# Refining a minibinder against an outer membrane beta-barrel protein

The target is an outer membrane protein beta-barrel domain-containing protein from Polyangiaceae, and the binder is a 65-residue minibinder.

Target sequence: MKALKLFTSTALATATLLSVAPEAAASIKNPNDHPQYRAELEPHINSIFWRYNYAGAPRGRFRSFGDPEFGAGFRASIELADPAFIPKLNNTVAISFGVDFTNCQYCREDFWVWVPVTLQWNFFFNDKWSAFGDIGAVLRSDGFFADVYADPAFMLGGRYHFNDDIALTLRAGLPFITFGVSFFVGR

Starting binder sequence: GKELSDEERLEFPYKIVSSYPDYMIEEAEEAVDDDDDDGKAFLAYLKLLYSIAKAFFAYLKSQLQ

Modelled complex:
Amino acid sequence: MKALKLFTSTALATATLLSVAPEAAASIKNPNDHPQYRAELEPHINSIFWRYNYAGAPRGRFRSFGDPEFGAGFRASIELADPAFIPKLNNTVAISFGVDFTNCQYCREDFWVWVPVTLQWNFFFNDKWSAFGDIGAVLRSDGFFADVYADPAFMLGGRYHFNDDIALTLRAGLPFITFGVSFFVGR
Amino acid sequence: GKELSDEERLEFPYKIVSSYPDYMIEEAEEAVDDDDDDGKAFLAYLKLLYSIAKAFFAYLKSQLQ
């Protein structure tokens, strides 16, 4: 029942995103038609609700949607290229890093510290909507660096831009779901 | 070296996301304990996320034509 509701909600969010993408075609083919900035600063809340093996976790048990970990964090993304890999499209690439804190059910400390480091590939559909993917790694620590692990990171996200400076940002994948606000600075 | 076209540059990511065969995901689902409904839901979530990325790159390819 809970899994079906999650799939339904995810499918609806997917259909909604795909529905707005056709109208984004006016900017997606114009490589410089997006806010100019050097950095994106993104405070957010986070959740981790999927199974993974890490230090302190029972081996062979799934940590699933019924047992989520929650917290807050911050991401900074520094522009590396504009336009990025596809010169005819409205895309940029950034290096993203930050810190996230989540509660931890199996740690010596009561919390995980996460340090994601990813390459962020952005696509701008129009003056209101953009999407991105994050690919890289996340360092995970039991408390303040008592035990450190490296996990892969793969996340997809989208933004609703209120203006050139501020957007709502949603990200989902491995390891996080995040929801926050992005501030675009350094014009 | 020969410079890749924009269509060729998109073809590589599209092939990556489309080359994960469904049977590998299904085998992972079969390895999940039958009484772990939340584990099954997590694997299905990853499969959906993969499908979204695949659809997105197909859309980008259509914009270059």

Both the structures and the binding outcomes described here are computed, the latter by scoring interfaces that a model generated; nothing was measured.

## Pro13Ala, Asp37Glu and Gln63Arg

The first candidate changes three binder residues. Pro13, in helix 1, rests against the target's Trp121. Asp37, early in helix 2, has no steady contact with the target. Gln63, near the end of helix 2, touches the target's Lys29.

It is through Pro13Ala, Asp37Glu and Gln63Arg that the binder is modified, and its predicted affinity for the target rises. All three substitutions carry forward into the current lead.

Ala13 keeps the contact with Trp121, and Glu37 remains without a partner. Arg63 touches Ile28 as well as Lys29, and its backbone hydrogen-bonds to Lys29. The longer arginine side chain may account for the wider contact, but the gain cannot be assigned to any one of the three.

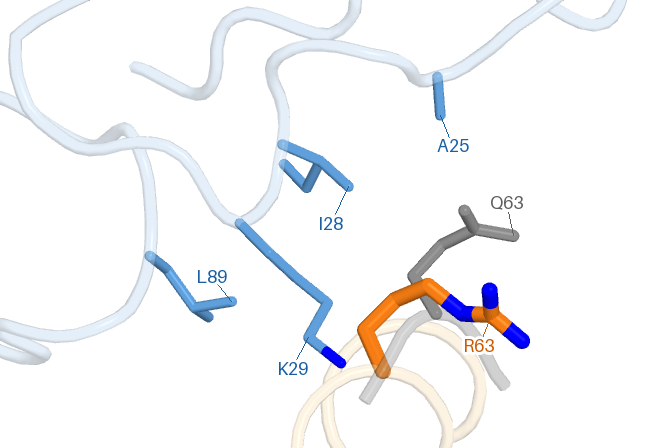
Close-up of Gln63Arg, with the old side chain in gray, the new one in orange and target residues Ala25, Ile28, Lys29 and Leu89 in blue. Only one of the repeated predictions is pictured each time, with dashes for its possible hydrogen bonds; some don't hold up in repeat predictions, and the text doesn't count them.

## Tyr59Glu

Tyr59 sits in the second half of helix 2, where its ring lies against the target's Phe125, a strand residue. This candidate replaces it with glutamate.

Relative to the current lead, Tyr59Glu makes the binder a poorer predicted binder of the target, so Tyr59 stays.

Glu59 finds no steady contact. Nearby, Arg63 loses Ile28 and Leu64 loses Ile86, while Asp38 gains Phe65 at the other end of the helix. The likely reason is that a charged carboxylate is a poor substitute for an aromatic ring beside a phenylalanine.

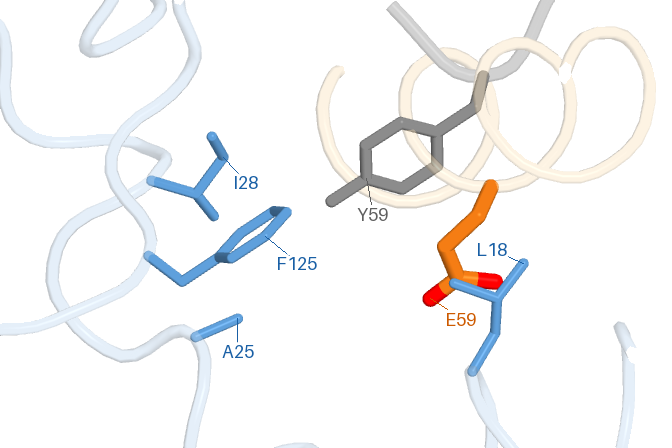
Close-up of Tyr59Glu with target residues Leu18, Ala25, Ile28 and Phe125.

## Arg9Tyr, Tyr45Asn and Leu49Tyr

Three contact residues change together here. In helix 1, Arg9 touches the target's Pro87, and its side chain hydrogen-bonds to the backbone of Phe85. In helix 2, Tyr45 touches Phe65 and Gly173 and bonds through its side chain to the backbone of Gly173. One turn further on, Leu49 meets Phe154, Leu156 and Gly173.

As a result of Arg9Tyr, Tyr45Asn and Leu49Tyr, predicted affinity decreases by a large margin. The lead is unchanged.

The model does not settle on a reliable placement for this candidate, so there are no new contacts to interpret. Asparagine is smaller than tyrosine and lacks its ring, which may cost contact with Phe65, but the three effects cannot be separated.

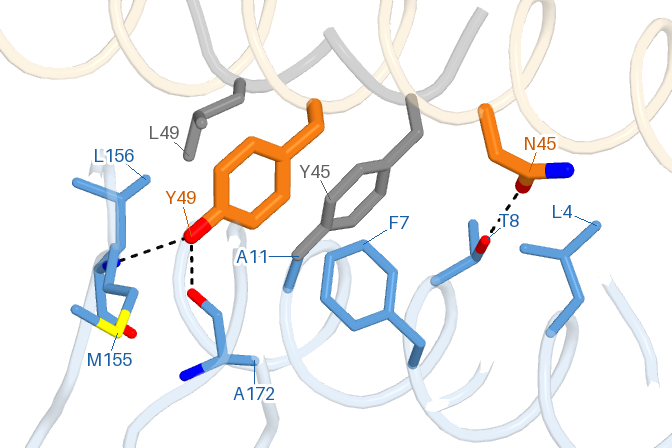
Close-up of Leu49Tyr and Tyr45Asn with target residues Leu4, Phe7, Thr8, Ala11, Met155, Leu156 and Ala172.

## Val32Ser, Asp38Phe and Phe57Trp

Val32, in the loop between the helices, touches the target's Phe62. Asp38, near the start of helix 2, lies against Ser64. Phe57, much further along the same helix, rests on Trp121. This candidate substitutes all three.

Introducing Val32Ser, Asp38Phe and Phe57Trp into the binder greatly decreases its predicted affinity for the target, and none of them is kept.

Again the modelled placement is too uncertain to read contacts from. Serine offers less nonpolar surface than valine to Phe62, which may contribute, though nothing here shows which substitution does the most harm.

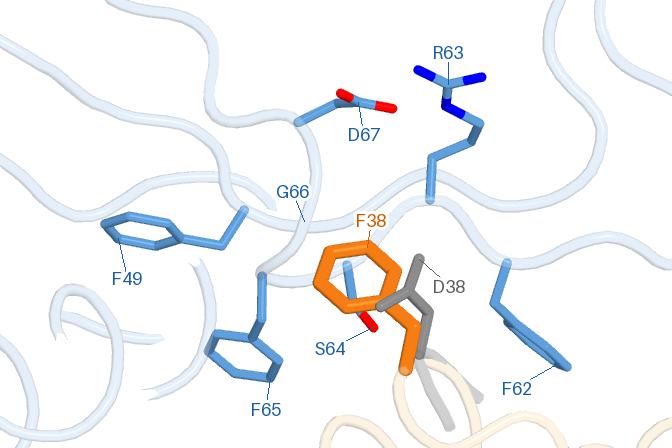
Close-up of Asp38Phe, with the variant laid onto the earlier design's pose, and target residues Phe49, Phe62, Arg63, Ser64, Phe65, Gly66 and Asp67.

## Leu64Phe

Leu64 is the penultimate residue of the binder, at the end of helix 2. It touches Ile86 and Leu89, two nonpolar residues in a target loop. The candidate puts phenylalanine there.

It is through Leu64Phe alone that the binder is modified, and its predicted affinity for the target falls sharply. Leu64 remains in the lead.

No dependable pose emerges, so the contacts offer no direct explanation. Both side chains are nonpolar, which makes the larger size of phenylalanine the more plausible problem.

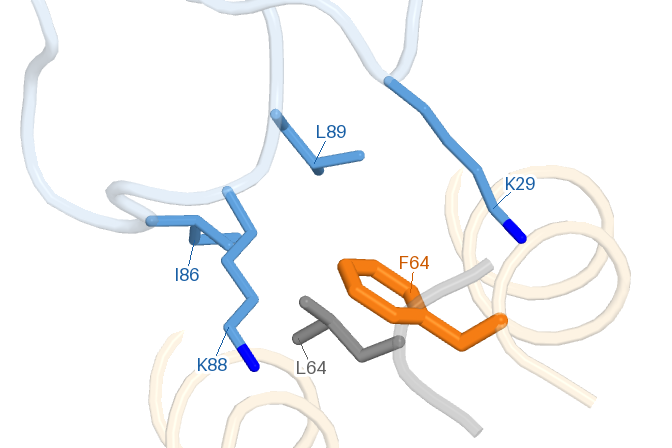
Close-up of Leu64Phe with target residues Lys29, Ile86, Lys88 and Leu89.

## Asp6Tyr

Asp6, near the start of helix 1, touches the target's Ile86 and Lys88, and its side chain hydrogen-bonds to the backbone of Lys88. Here it becomes tyrosine.

Relative to the current lead, Asp6Tyr makes the binder a far poorer predicted binder of the target. The aspartate stays.

The model finds no trustworthy position for the changed binder. Tyrosine removes a negative charge from beside a positively charged lysine, and that loss probably matters.

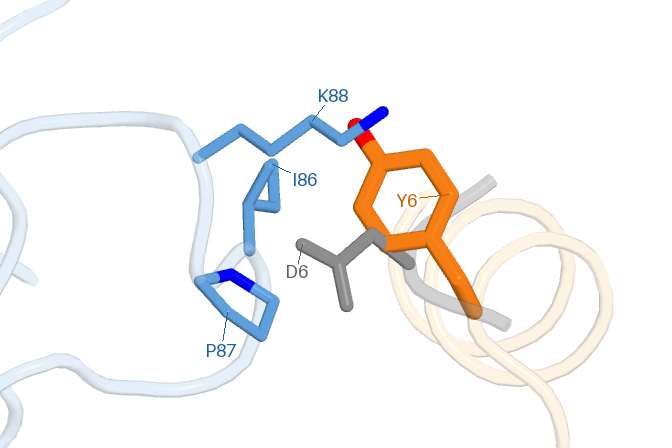
Close-up of Asp6Tyr with target residues Ile86, Pro87 and Lys88.

## Phe12Leu and Arg63Gln

Phe12, in helix 1, has no steady contact with the target. Arg63 touches Ile28 and Lys29 and hydrogen-bonds to Lys29 through its backbone. This candidate makes Phe12 a leucine and returns position 63 to glutamine.

As a result of Phe12Leu and Arg63Gln, predicted affinity increases. Both substitutions join the lead.

Leu12 still has no steady contact. Gln63 keeps Ile28 and Lys29 without the backbone hydrogen bond, while Pro21 and Met24 in helix 1 each gain Phe154. Removing a positive charge from beside Lys29 may help, but Phe12Leu could equally be responsible. Either way, the earlier gain evidently does not depend on keeping arginine at 63.

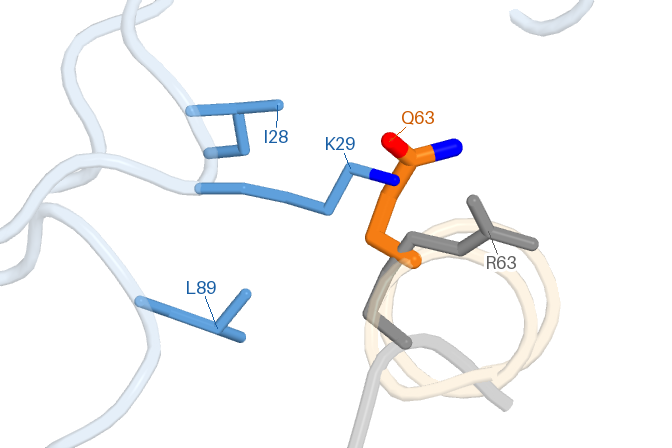
Close-up of Arg63Gln with target residues Ile28, Lys29 and Leu89.

## Ala31Glu

Ala31 lies at the end of helix 1 and makes no steady contact with the target. The candidate replaces this small side chain with a longer, acidic one.

Introducing Ala31Glu into the binder leaves its predicted affinity for the target about the same, and the lead keeps Ala31.

Glu31 also has no steady partner. Elsewhere Tyr45 picks up Phe7 and Met24 gives up Phe154. With no contact at this position before or after, a small effect is unsurprising.

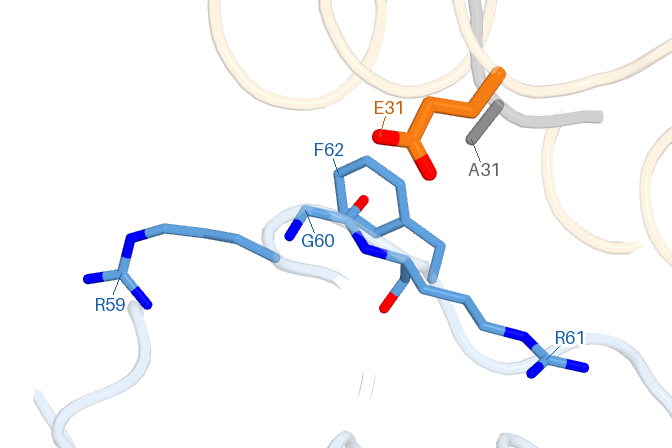
Close-up of Ala31Glu with target residues Arg59, Gly60, Arg61 and Phe62.

## Asp6Pro, Ala41Glu and Leu49Phe

This candidate returns to two positions already tried and adds a third. Asp6 touches Ile86 and Lys88 and holds its side-chain hydrogen bond to the Lys88 backbone. Ala41, in helix 2, lies against Phe65. Leu49 now touches Gly173.

It is through Asp6Pro, Ala41Glu and Leu49Phe that the binder is modified, and its predicted affinity for the target falls by a wide margin. The lead stands.

Pro6 touches only Lys88, and Glu41 sits by Leu4 instead of Phe65. Phe49 actually reaches more of the target, touching Leu156, Ala172 and Gly173. Tyr45 gains Phe7, while Val17 loses Phe154. Proline cannot replace the charge or the side-chain hydrogen bond of Asp6, a probable part of the loss, though the other two substitutions may share in it.

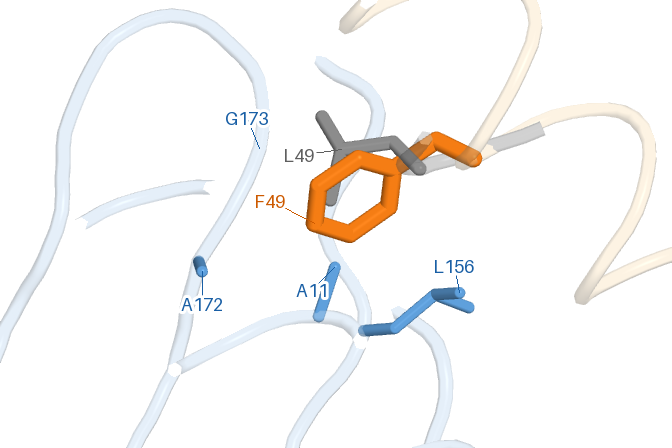
Close-up of Leu49Phe with target residues Ala11, Leu156, Ala172 and Gly173.

## Ala53His

Ala53 is on helix 2, and its short side chain only grazes the target's Phe154 and Leu156. Histidine takes its place in this candidate.

Relative to the current lead, Ala53His makes the binder a far better predicted binder of the target, and it carries forward.

His53 settles against Phe154. The one recorded cost is in helix 1, where Tyr20 loses a side-chain hydrogen bond to the backbone of Gly136. Since this is a single substitution, the gain belongs to it; a larger, aromatic side chain beside Phe154 is the likely reason.

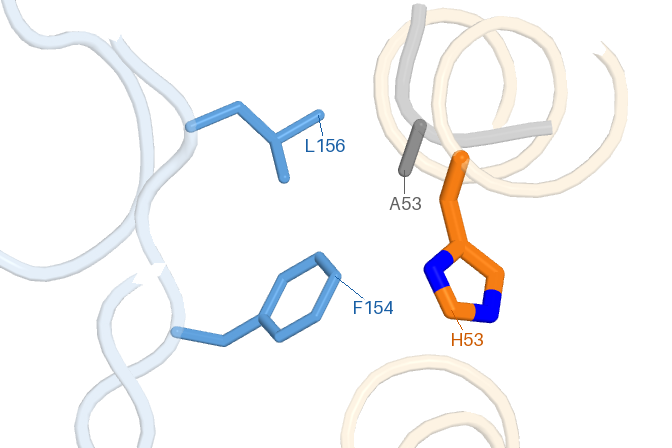
Close-up of Ala53His with target residues Phe154 and Leu156.

## Tyr20Phe and Pro21Phe

Tyr20, in helix 1, touches Gly136, Pro152, Ala153 and Phe154 of the target. Its neighbor Pro21 touches Phe154. Both become phenylalanine.

As a result of Tyr20Phe and Pro21Phe, predicted affinity decreases, and neither is kept.

Phe20 holds only Phe154, and Phe21 has no steady contact. Val17 loses Ile135, and Met24 loses Phe154 and Leu174; Asp38 gains Ser64. Tyr20Phe removes just a hydroxyl group, so the lost polarity may matter, but the Pro21 change could also be behind the drop.

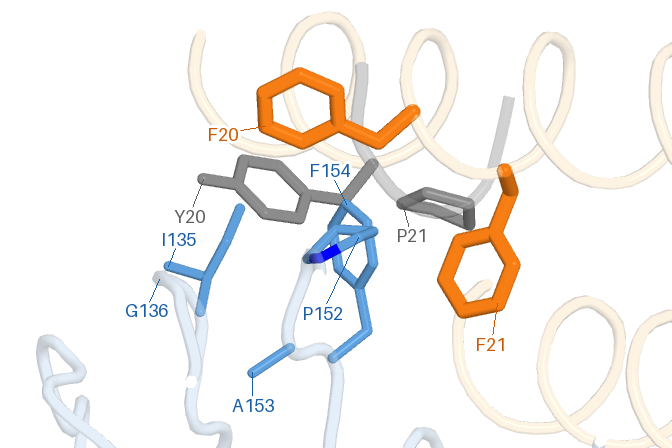
Close-up of Tyr20Phe and Pro21Phe with target residues Ile135, Gly136, Pro152, Ala153 and Phe154.

## Glu30Asp

Glu30, close to the end of helix 1, has no steady contact with the target. The candidate shortens it to aspartate, keeping the negative charge.

Introducing Glu30Asp into the binder leaves its predicted affinity for the target about the same. Glu30 stays.

Asp30 has no steady contact either. The charge is the same and the position is away from the target, which fits the lack of effect.

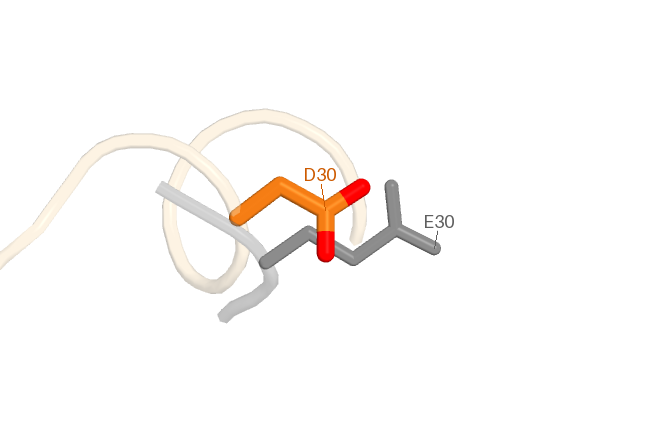
Close-up of Glu30Asp, with no target residue close enough to be drawn.

## Asp6Val, Ala41Phe and Ile52Glu

Asp6 still touches Ile86 and Lys88, with its hydrogen bond to the Lys88 backbone. Ala41 touches Phe65, and Ile52, in helix 2, touches Leu156. All three change in this candidate.

It is through Asp6Val, Ala41Phe and Ile52Glu that the binder is modified, and its predicted affinity for the target falls. The lead does not change.

Val6 touches Pro87 only. Phe41 moves to Ala3, Leu6 and Phe7, and Glu52 to Leu18. Tyr45 gains Thr10 and Phe49, while Tyr59 loses Phe125. Placing a charge where Ile52 met a leucine is one probable cost, though its share cannot be isolated.

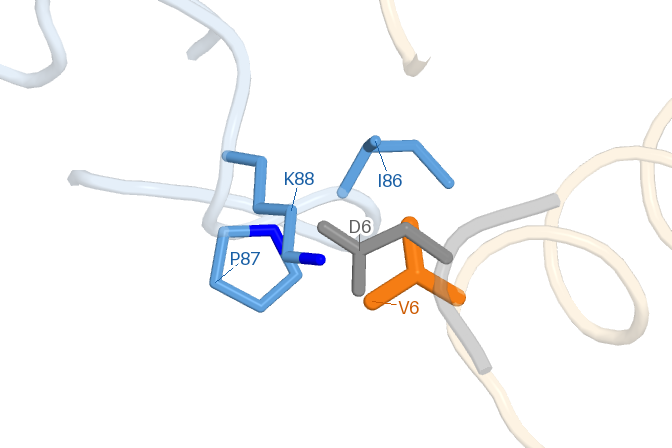
Close-up of Asp6Val with target residues Ile86, Pro87 and Lys88.

## Arg9Lys and Tyr20Lys

Arg9 touches Pro87 and hydrogen-bonds through its side chain to the Phe85 backbone. Tyr20 touches Gly136, Pro152, Ala153 and Phe154. Lysine replaces both.

Relative to the current lead, Arg9Lys and Tyr20Lys make the binder a far poorer predicted binder of the target, so both original residues remain.

Lys9 keeps the hydrogen bond but loses Pro87. Lys20 makes only a marginal contact with Ile135. Leu10 loses Ile86 and Met24 loses Phe154, against gains of Ser64 by Asp38 and Lys88 by Leu64. Swapping an aromatic ring for a flexible charged chain at position 20 probably accounts for much of the lost contact there.

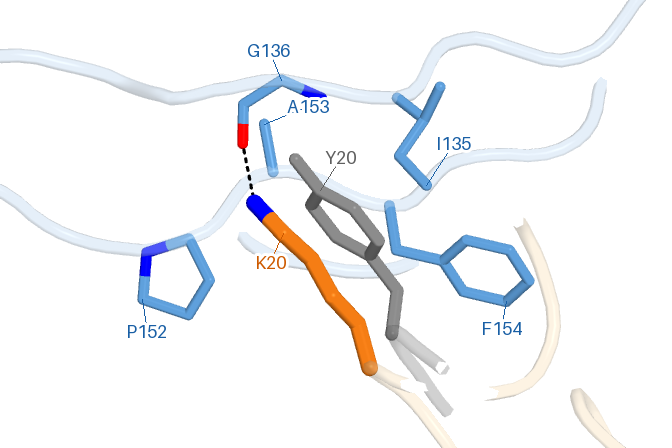
Close-up of Tyr20Lys with target residues Ile135, Gly136, Pro152, Ala153 and Phe154.

## Tyr20Trp and Met24Tyr

Tyr20 has the same four target neighbors as before. Met24, one turn later in helix 1, touches Pro152, Ala153, Phe154 and Leu174. This candidate gives both positions larger aromatic side chains.

As a result of Tyr20Trp and Met24Tyr, predicted affinity decreases, and the lead keeps Tyr20 and Met24.

Trp20 gains Ile135 but loses Ala153. Tyr24 keeps Pro152 and Leu174 and adds Phe62, yet gives up Ala153 and Phe154. Contact is largely rearranged rather than lost, so it does not clearly explain the result; the added bulk may fit poorly.

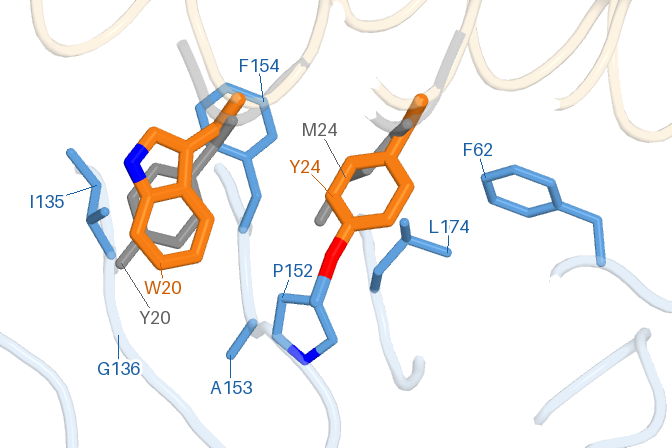
Close-up of Tyr20Trp and Met24Tyr with target residues Phe62, Ile135, Gly136, Pro152, Ala153, Phe154 and Leu174.

## The final design

The best design overall is the lead that emerged with Ala53His. It differs from the start by Phe12Leu, Pro13Ala, Asp37Glu and Ala53His, and is predicted to bind far better than the starting design.

Final binder sequence: GKELSDEERLELAYKIVSSYPDYMIEEAEEAVDDDDEDGKAFLAYLKLLYSIHKAFFAYLKSQLQ

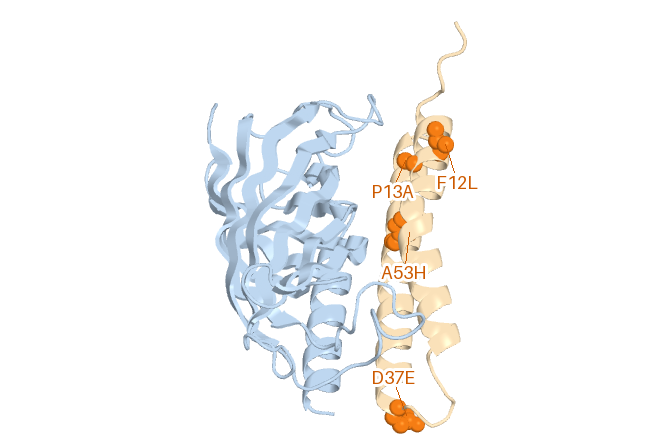
The whole final complex, with the target in pale blue, the binder in pale orange and the side chains that differ from the start as orange spheres.

## What this target wants from a binder

The predictions favor a mostly nonpolar, aromatic-rich surface on two helices, with a few well-placed polar groups. The clearest evidence comes from single substitutions. Position 53 favors histidine over alanine, beside Phe154. Position 59 favors tyrosine over glutamate, beside Phe125. Position 64 favors leucine over phenylalanine, against Ile86 and Leu89. Position 6 favors aspartate next to Lys88: tyrosine alone is much worse, and proline and valine also appear only in weaker candidates.

Other preferences are less certain because substitutions came together. Tyr20 outlasts phenylalanine, lysine and tryptophan, always with a second change present. Leu49 outlasts tyrosine and phenylalanine, and Ala41 outlasts glutamate and phenylalanine, which hints at limited room for bulk at both. Arg9, Met24, Tyr45 and Ile52 also make contacts worth preserving. Position 63 accepts glutamine or arginine, while 30 and 31, away from the target, tolerate the changes tried.

The predictions therefore advise against putting charge where a nonpolar or aromatic side chain meets the barrel, removing the acid beside Lys88, or assuming that a larger side chain is better. Added size pays at position 53, where alanine barely reaches the target, but not at 64, where leucine already fits.